Scientist: What surface does this binder cover? The target is EcfA2, the ATP-binding protein of an energy-coupling factor transporter from Bacillota.

Target sequence: MSIKIENLTYKYMIGTPFEKTALNDVSLEIKKGEFIGLIGHTGSGKSTLIQQLNGLLKPTSGEIYIDGESITSKGANLKQIRQKVGLVFQYPEHQLFEETVYKDIAFGPKNLGLTDDEIEKRIKRAMKVVSLDYDKYKDRSPFDLSGGQRRRVAIAGVLAMEPEVLILDEPTAGLDPRGRDEILYEIKNLHKEYKMTIILVSHSMEDVAKLADRLIVMYKGKNILSGTPKEVFTHVETLENIGLAVPQVTYVVKRLREKGFDIREDVITVDEAKQELLKVIRSGKK

Starting design, an 87-residue minibinder: DIKDKLLQALAKFFTGIFGKEISPDEIVKKIDSVIELLEKYGKDGDEEMLKELRELKELFANGKPDKKNYRKVKKLIRKMFYKFFFQ

Colleague: It covers a patch of loops and helices with exposed hydrophobic side chains. Every structure and binding outcome here is computed, not measured. The binder's first helix lies along the target's Leu56, Leu57, Lys58, Phe89 and Gln95. Its fourth helix reaches from the target's Phe143, Phe97 and Phe107 across to Arg82 and Met161.

Scientist: In the first round, does the binder attach better after Q8K/R71S/F85L?

Colleague: No, it is predicted to attach far less well. Lys8 keeps Gln8's contact with the target's Leu57, but Ser71 gives up Arg71's hold on the target's Phe97 and Phe143. Leu85 still meets the target's Arg82, yet misses Asn54 and Leu56, which the phenylalanine ring covers. Shortening either side chain could be the cost, and the starting design remains the running best.

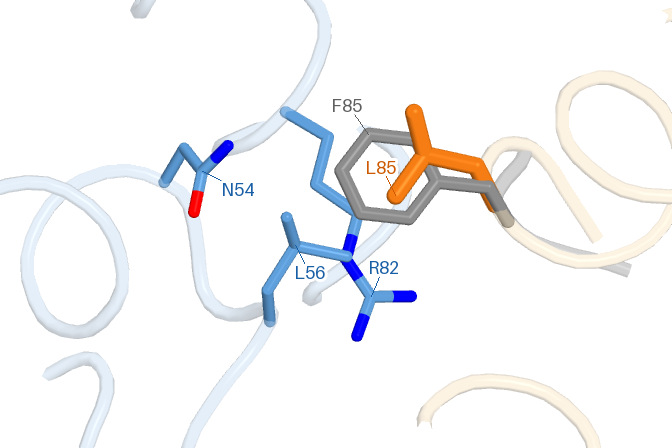
F85L beside the target's Asn54, Leu56 and Arg82, with the old side chain gray, the new one orange and target residues blue. Only one of the repeated predictions is pictured each time, with dashes for its possible hydrogen bonds; the text goes by what most predictions agree on, which may be fewer bonds.

Scientist: After D4G/G19I/Y82M, how well does it bind?

Colleague: Less well, by the prediction. Gly4 loses Asp4's salt bridge to the target's Lys58. Met82 keeps Tyr82's contacts with the target's Phe107 and Gly108 but not Asn111, while Ile19, like the glycine, only grazes the target's His94. Both losses may matter, and the swaps are dropped.

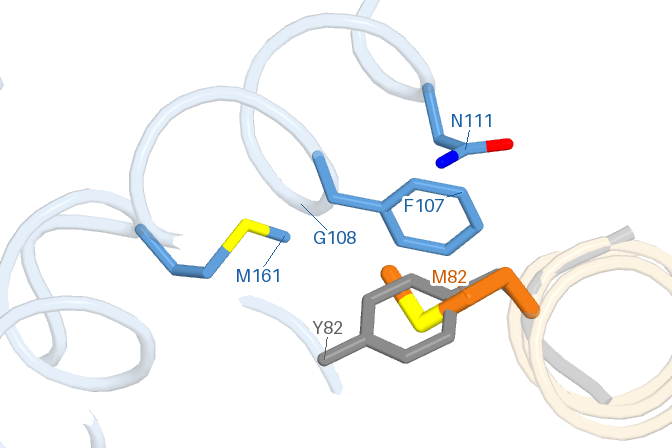
Y82M with the target's Phe107, Gly108, Asn111 and Met161.

Scientist: Would T15K/F18L/R78K strengthen the grip?

Colleague: Yes, it strengthens predicted binding and becomes the running best. Lys15 keeps threonine's contact with the target's Phe89 and adds a hydrogen bond to Ser47. Where Phe18 only skims the target's His94, Leu18 nestles against Phe89, His94 and Gln95, with a backbone hydrogen bond to His94. Lys78 trades arginine's salt bridge with the target's Asp104 for a hydrogen bond to Gln95, still lying on Phe97 and Phe107. Leucine seems a better fit than the rigid ring, though the credit can't be divided.

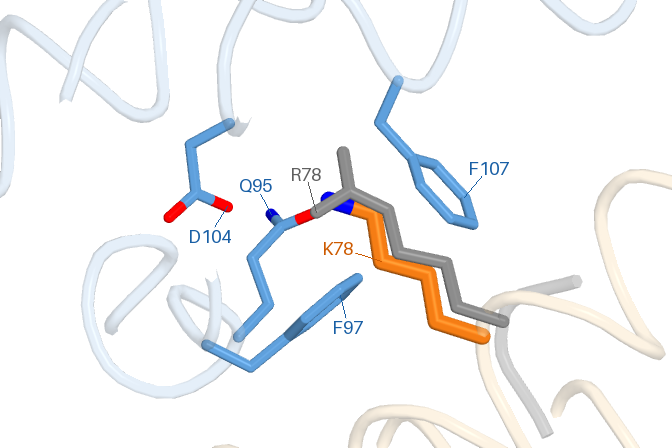
R78K among the target's Gln95, Phe97, Asp104 and Phe107.

Scientist: How would you rate L18V/F81M/F85Y?

Colleague: Very harmful to predicted binding, so it is set aside. The shorter Val18 no longer reaches the target's Phe89, and Met81 loses Phe81's light touch on the target's Leu56. Tyr85 hydrogen-bonds to the backbone of the target's Asn54 but also leaves Leu56. New polar contacts, including a salt bridge from the binder's Lys75 to the target's Glu98, apparently don't repay the lost hydrophobic packing.

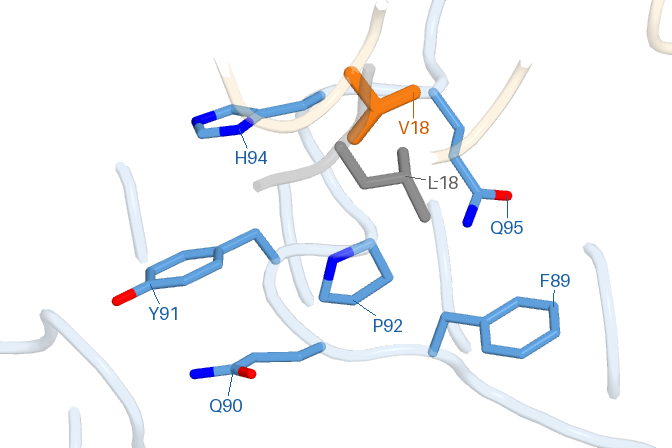
L18V near the target's Phe89, His94 and Gln95.

Scientist: Is E47A/L50I/F85M likely to hurt the interaction?

Colleague: No, the predicted interaction stays about the same, as does the running best. Binder positions 47 and 50, in the third helix, have no lasting target contact before or after. Met85 loses the target's Asn54 and the backbone hydrogen bond to Arg82, but rests against both Leu56 and Arg82. Retaining Leu56 may distinguish flexible methionine from leucine and tyrosine here.

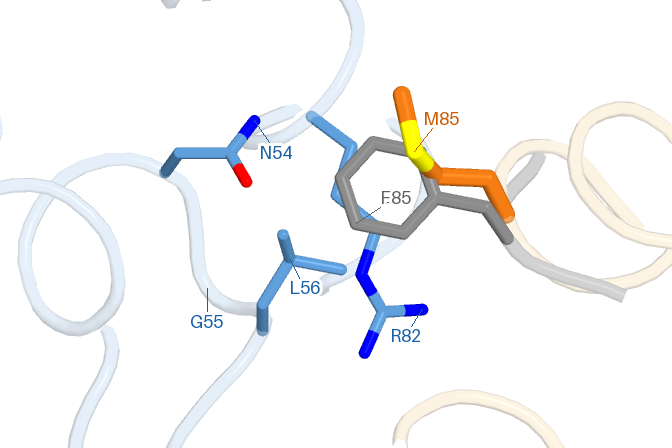
F85M beside the target's Asn54, Leu56 and Arg82.

Scientist: Does it attach better after K74R/F85Y/F86K?

Colleague: No, predicted attachment is far poorer, and the swaps are discarded. The variant has no reliable placement, so I can only describe what is replaced. Lys74 hydrogen-bonds to the backbone of the target's His94, Phe85 covers the target's Leu56, and Phe86 lies against the target's Arg82, Gln83, Leu112 and Met161. Lysine at 86 would put positive charge near that arginine, a plausible liability.

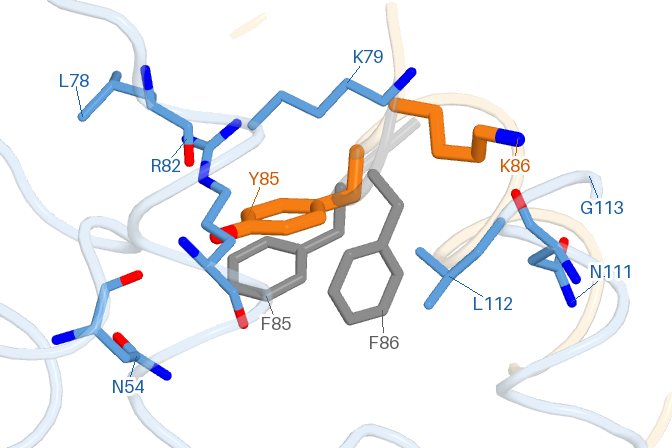
F85Y/F86K laid onto the earlier design's pose, with the target's Asn54, Lys79, Arg82 and Leu112.

Scientist: How well does it bind after D4E/F86Q?

Colleague: Far less well in the prediction, so neither swap stays. Glu4 preserves the salt bridge to the target's Lys58. Gln86, however, merely brushes the target's Lys79, Arg82 and Gln83, abandoning Leu112 and Met161. That points to the missing ring, since a polar amide is a poor cover for greasy side chains.

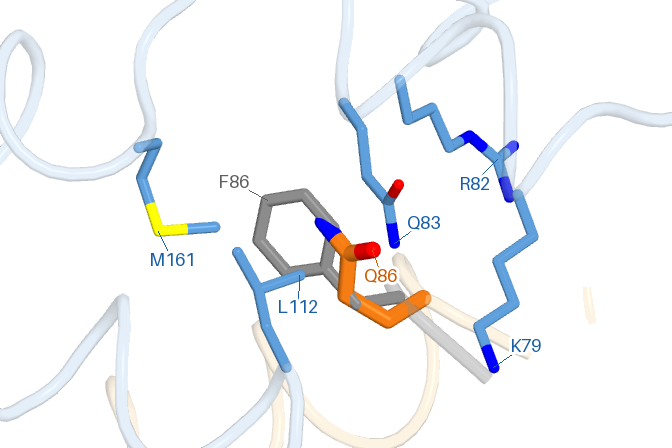
F86Q with the target's Lys79, Arg82, Gln83, Leu112 and Met161.

Scientist: Would A11V/L18N/R71L tighten the grip?

Colleague: No, predicted binding stays roughly where it is, and the running best stands. Asn18 holds the target's His94 but loses Phe89 and Gln95. The larger Val11 adds the target's Phe89 to alanine's Leu56 contact, perhaps compensating. Leu71 meets the target's Phe97 and Phe143 just as arginine does, suggesting that this position needs reach more than charge.

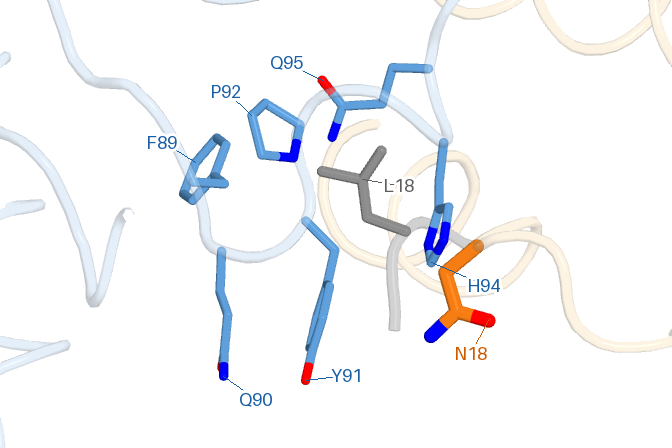
L18N near the target's Phe89, His94 and Gln95.

Scientist: What is your rating of Y82R/F86Y?

Colleague: Strongly harmful to modelled binding, and it isn't kept. No dependable pose emerges, so new contacts can't explain it. Arginine replaces the ring lying on the target's Phe107, Gly108 and Asn111, while Tyr86 adds a hydroxyl where phenylalanine meets the target's Leu112 and Met161. Either could bring unwelcome polarity into a packed spot.

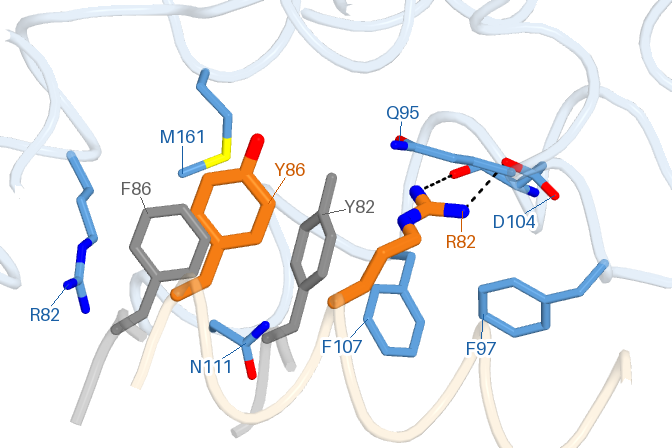
Y82R/F86Y with the target's Arg82, Phe107, Asn111 and Met161.

Scientist: Should I expect A11E/L18M/K79I to hurt?

Colleague: Yes, it is predicted to hurt badly and is dropped. Glu11 gains a hydrogen bond to the target's Gln51, but presses a charged side chain against Leu56 and Phe89, which may be costly. Met18 loses the target's Phe89, as does the binder's Phe14. Ile79 settles onto the target's Phe107, which the lysine only grazes, but any benefit is outweighed.

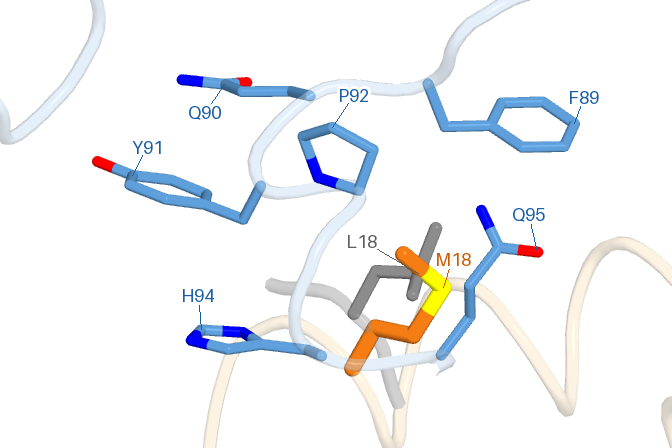
L18M near the target's Phe89, His94 and Gln95.

Scientist: Does the binder attach better with E47Q/K79I/F85M?

Colleague: Yes, it is predicted to attach better, and this becomes the running best. Binder position 47 still makes no steady contact. Ile79 again sits on the target's Phe107. Met85 gives up the target's Asn54 but keeps Leu56 and Arg82, this time with the backbone hydrogen bond, and the binder's Phe81 picks up the target's Phe89. Since F85M also appears in a neutral round, Ile79's hydrophobic contact is a tempting explanation, though it isn't isolated.

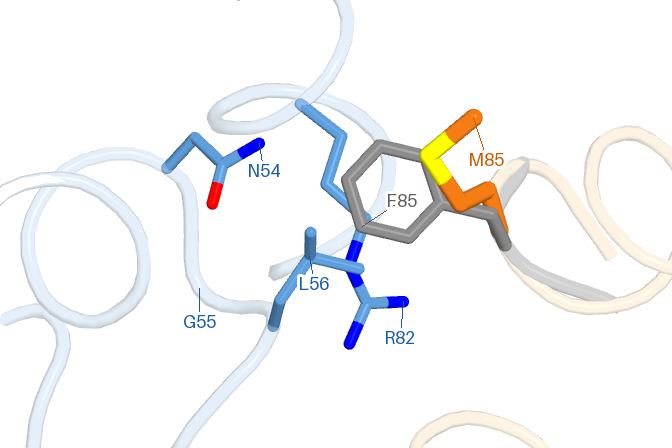
F85M with the target's Asn54, Gly55, Leu56 and Arg82.

Scientist: And how well does it bind after K75L/Y82I?

Colleague: Much less well, as modelled, so the running best holds. Lys75 lies against the target's Phe97, and Tyr82 spans the target's Phe107, Gly108 and Asn111. The variant's placement is too uncertain to show what replaces those contacts. Isoleucine is hydrophobic but short and branched, so it may be unable to stand in for a broad ring.

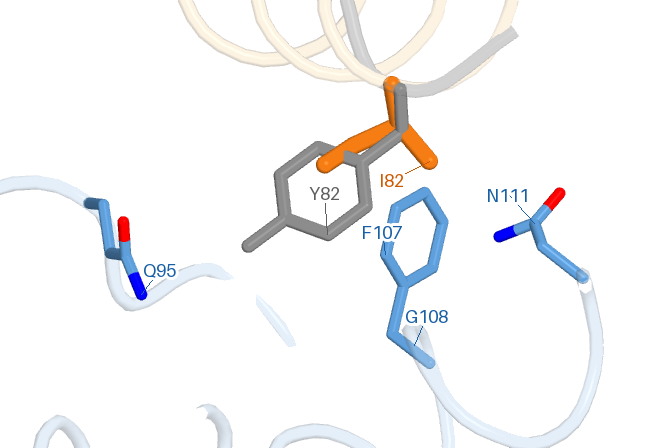
Y82I with the target's Gln95, Phe107, Gly108 and Asn111.

Scientist: Would G19R/K74I strengthen its hold?

Colleague: Yes, the predicted hold is stronger, making this the running best. Arg19 reaches out to hydrogen-bond with the target's Gln90, whereas glycine only skims His94. Ile74 exchanges lysine's hydrogen bond to the target's His94 backbone for packing against Gln95 and Phe97. The binder's Lys20 now leans on His94 too. Both swaps seem to extend coverage of this stretch of the target, and either may contribute.

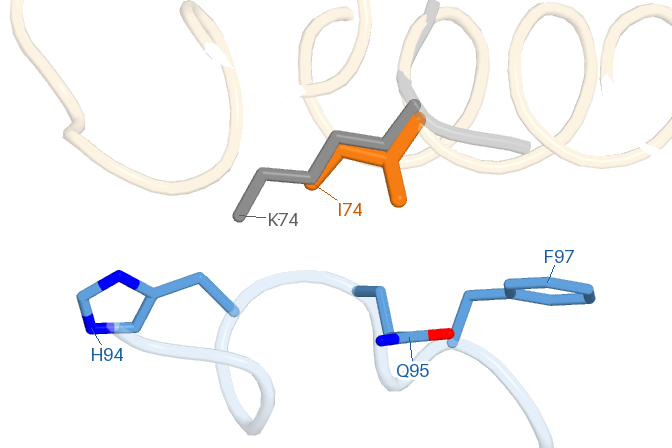
K74I beside the target's His94, Gln95 and Phe97.

Scientist: How does K15L/I17L/R19L rate?

Colleague: Neutral for predicted binding, and it isn't adopted. Leu15 lies on the target's Phe89 as lysine does, and Leu17 loses isoleucine's faint touch on the target's His94. Leu19 replaces the hydrogen bond to the target's Gln90 with packing on Gln90 and Tyr91, while the binder's Ile74 slips off the target's Phe97. Positive charge therefore looks dispensable at 15 and 19.

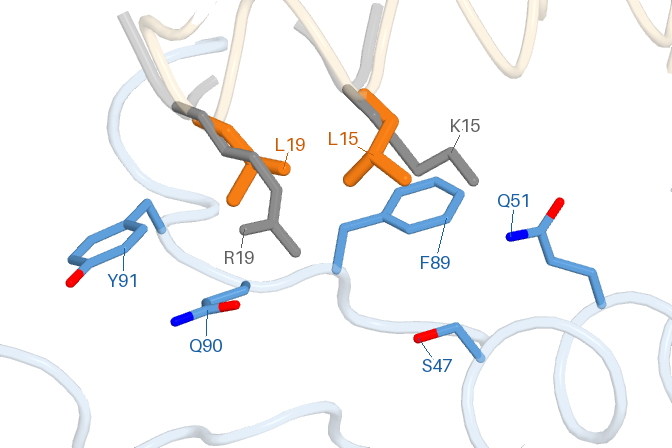
R19L/K15L with the target's Ser47, Gln51, Phe89, Gln90 and Tyr91.

Scientist: Is D4N/I74V/K78E likely to hurt the interaction?

Colleague: Yes, severely in the prediction, so it is left behind. With no trustworthy pose, I can only infer why. Asn4 lacks the charge for a salt bridge with the target's Lys58, and Val74 offers less surface to the target's Gln95 and Phe97. Glu78 reverses the charge of a lysine lying across the target's Gln95, Phe97 and Phe107, in a region that includes the acidic Asp104.

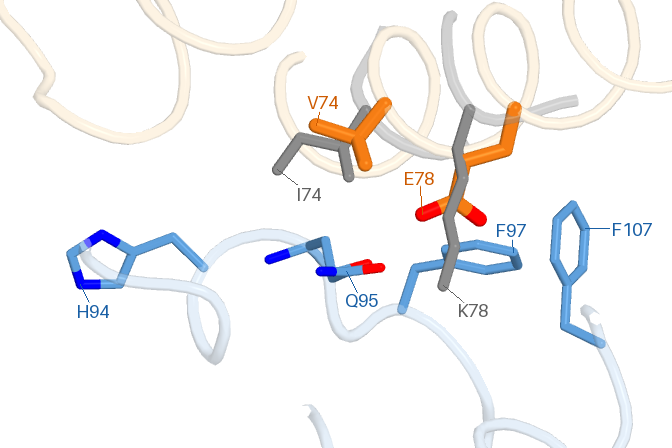
K78E/I74V laid onto the earlier design's pose, with the target's His94, Gln95, Phe97 and Phe107.

Scientist: After A11G/K12P, does it attach better?

Colleague: No, it is expected to attach far less well, and both swaps are dropped. Gly11 loses alanine's contact with the target's Leu56, and the binder's Phe81 leaves the target's Phe89. Position 12 has no steady contact either way, but glycine and proline both tend to destabilize helices. Together they may unsettle the binder's first helix.

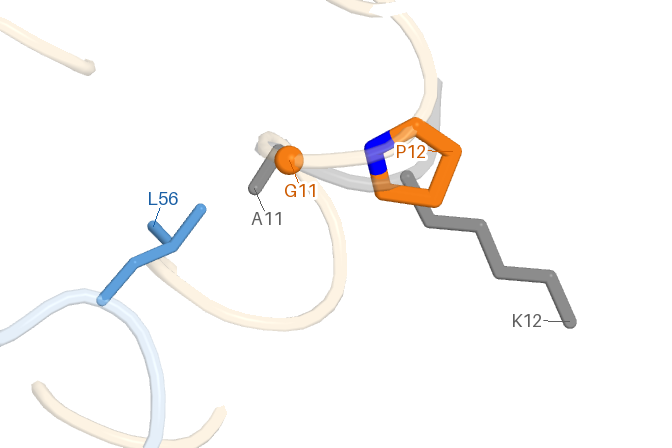
A11G/K12P beside the target's Leu56.

Scientist: After K30R/M80L, how well does it bind?

Colleague: About as well as before, by the prediction, so the running best is unchanged. Neither position 30 in the binder's second helix nor 80 in its fourth makes a steady target contact, before or after. Such conservative swaps probably leave the interface alone.

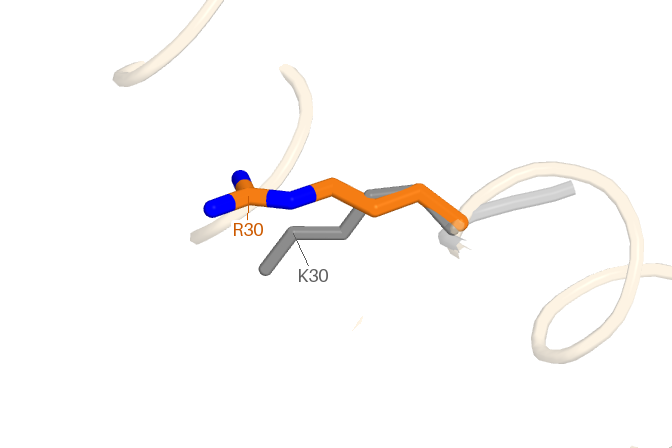
K30R, with no target residue close enough to be drawn.

Scientist: Which design is best overall?

Colleague: The one carrying T15K/F18L/R78K, E47Q/K79I/F85M and G19R/K74I. It is predicted to bind far better than the start, with a confidently modelled interface.

Final design: DIKDKLLQALAKFFKGILRKEISPDEIVKKIDSVIELLEKYGKDGDQEMLKELRELKELFANGKPDKKNYRKVIKLIKIMFYKFMFQ

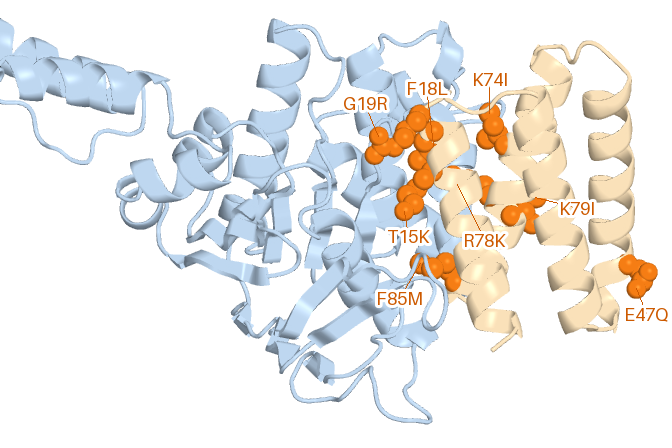
The whole final complex, with the target pale blue, the binder pale orange and side chains that differ from the start as orange spheres.

Scientist: So what does this target want from a binder?

Colleague: The predictions favor broad hydrophobic coverage with a few polar anchors, though grouped swaps make each preference an inference. On the binder's fourth helix, they favor Tyr82 over the target's Phe107 and Asn111, and Phe86 against the target's Arg82 and Met161. Every replacement of either ring comes in a poorer design. Position 85 suits methionine or phenylalanine, which reach the target's Leu56. Around the target's Phe97 and Phe107, they favor isoleucine at 74 and 79, lysine at 78, and arginine or leucine at 71.

On the first helix, they favor an acid at 4 for the target's Lys58, a small nonpolar residue at 11 for Leu56, and leucine at 18 for Phe89, His94 and Gln95. Positions 15 and 19 accept long basic side chains or leucine.

The predictions argue against acids at 11 or 78, polar replacements at 86, leucine or tyrosine at 85, a short side chain at 71, and glycine with proline in the middle of the first helix.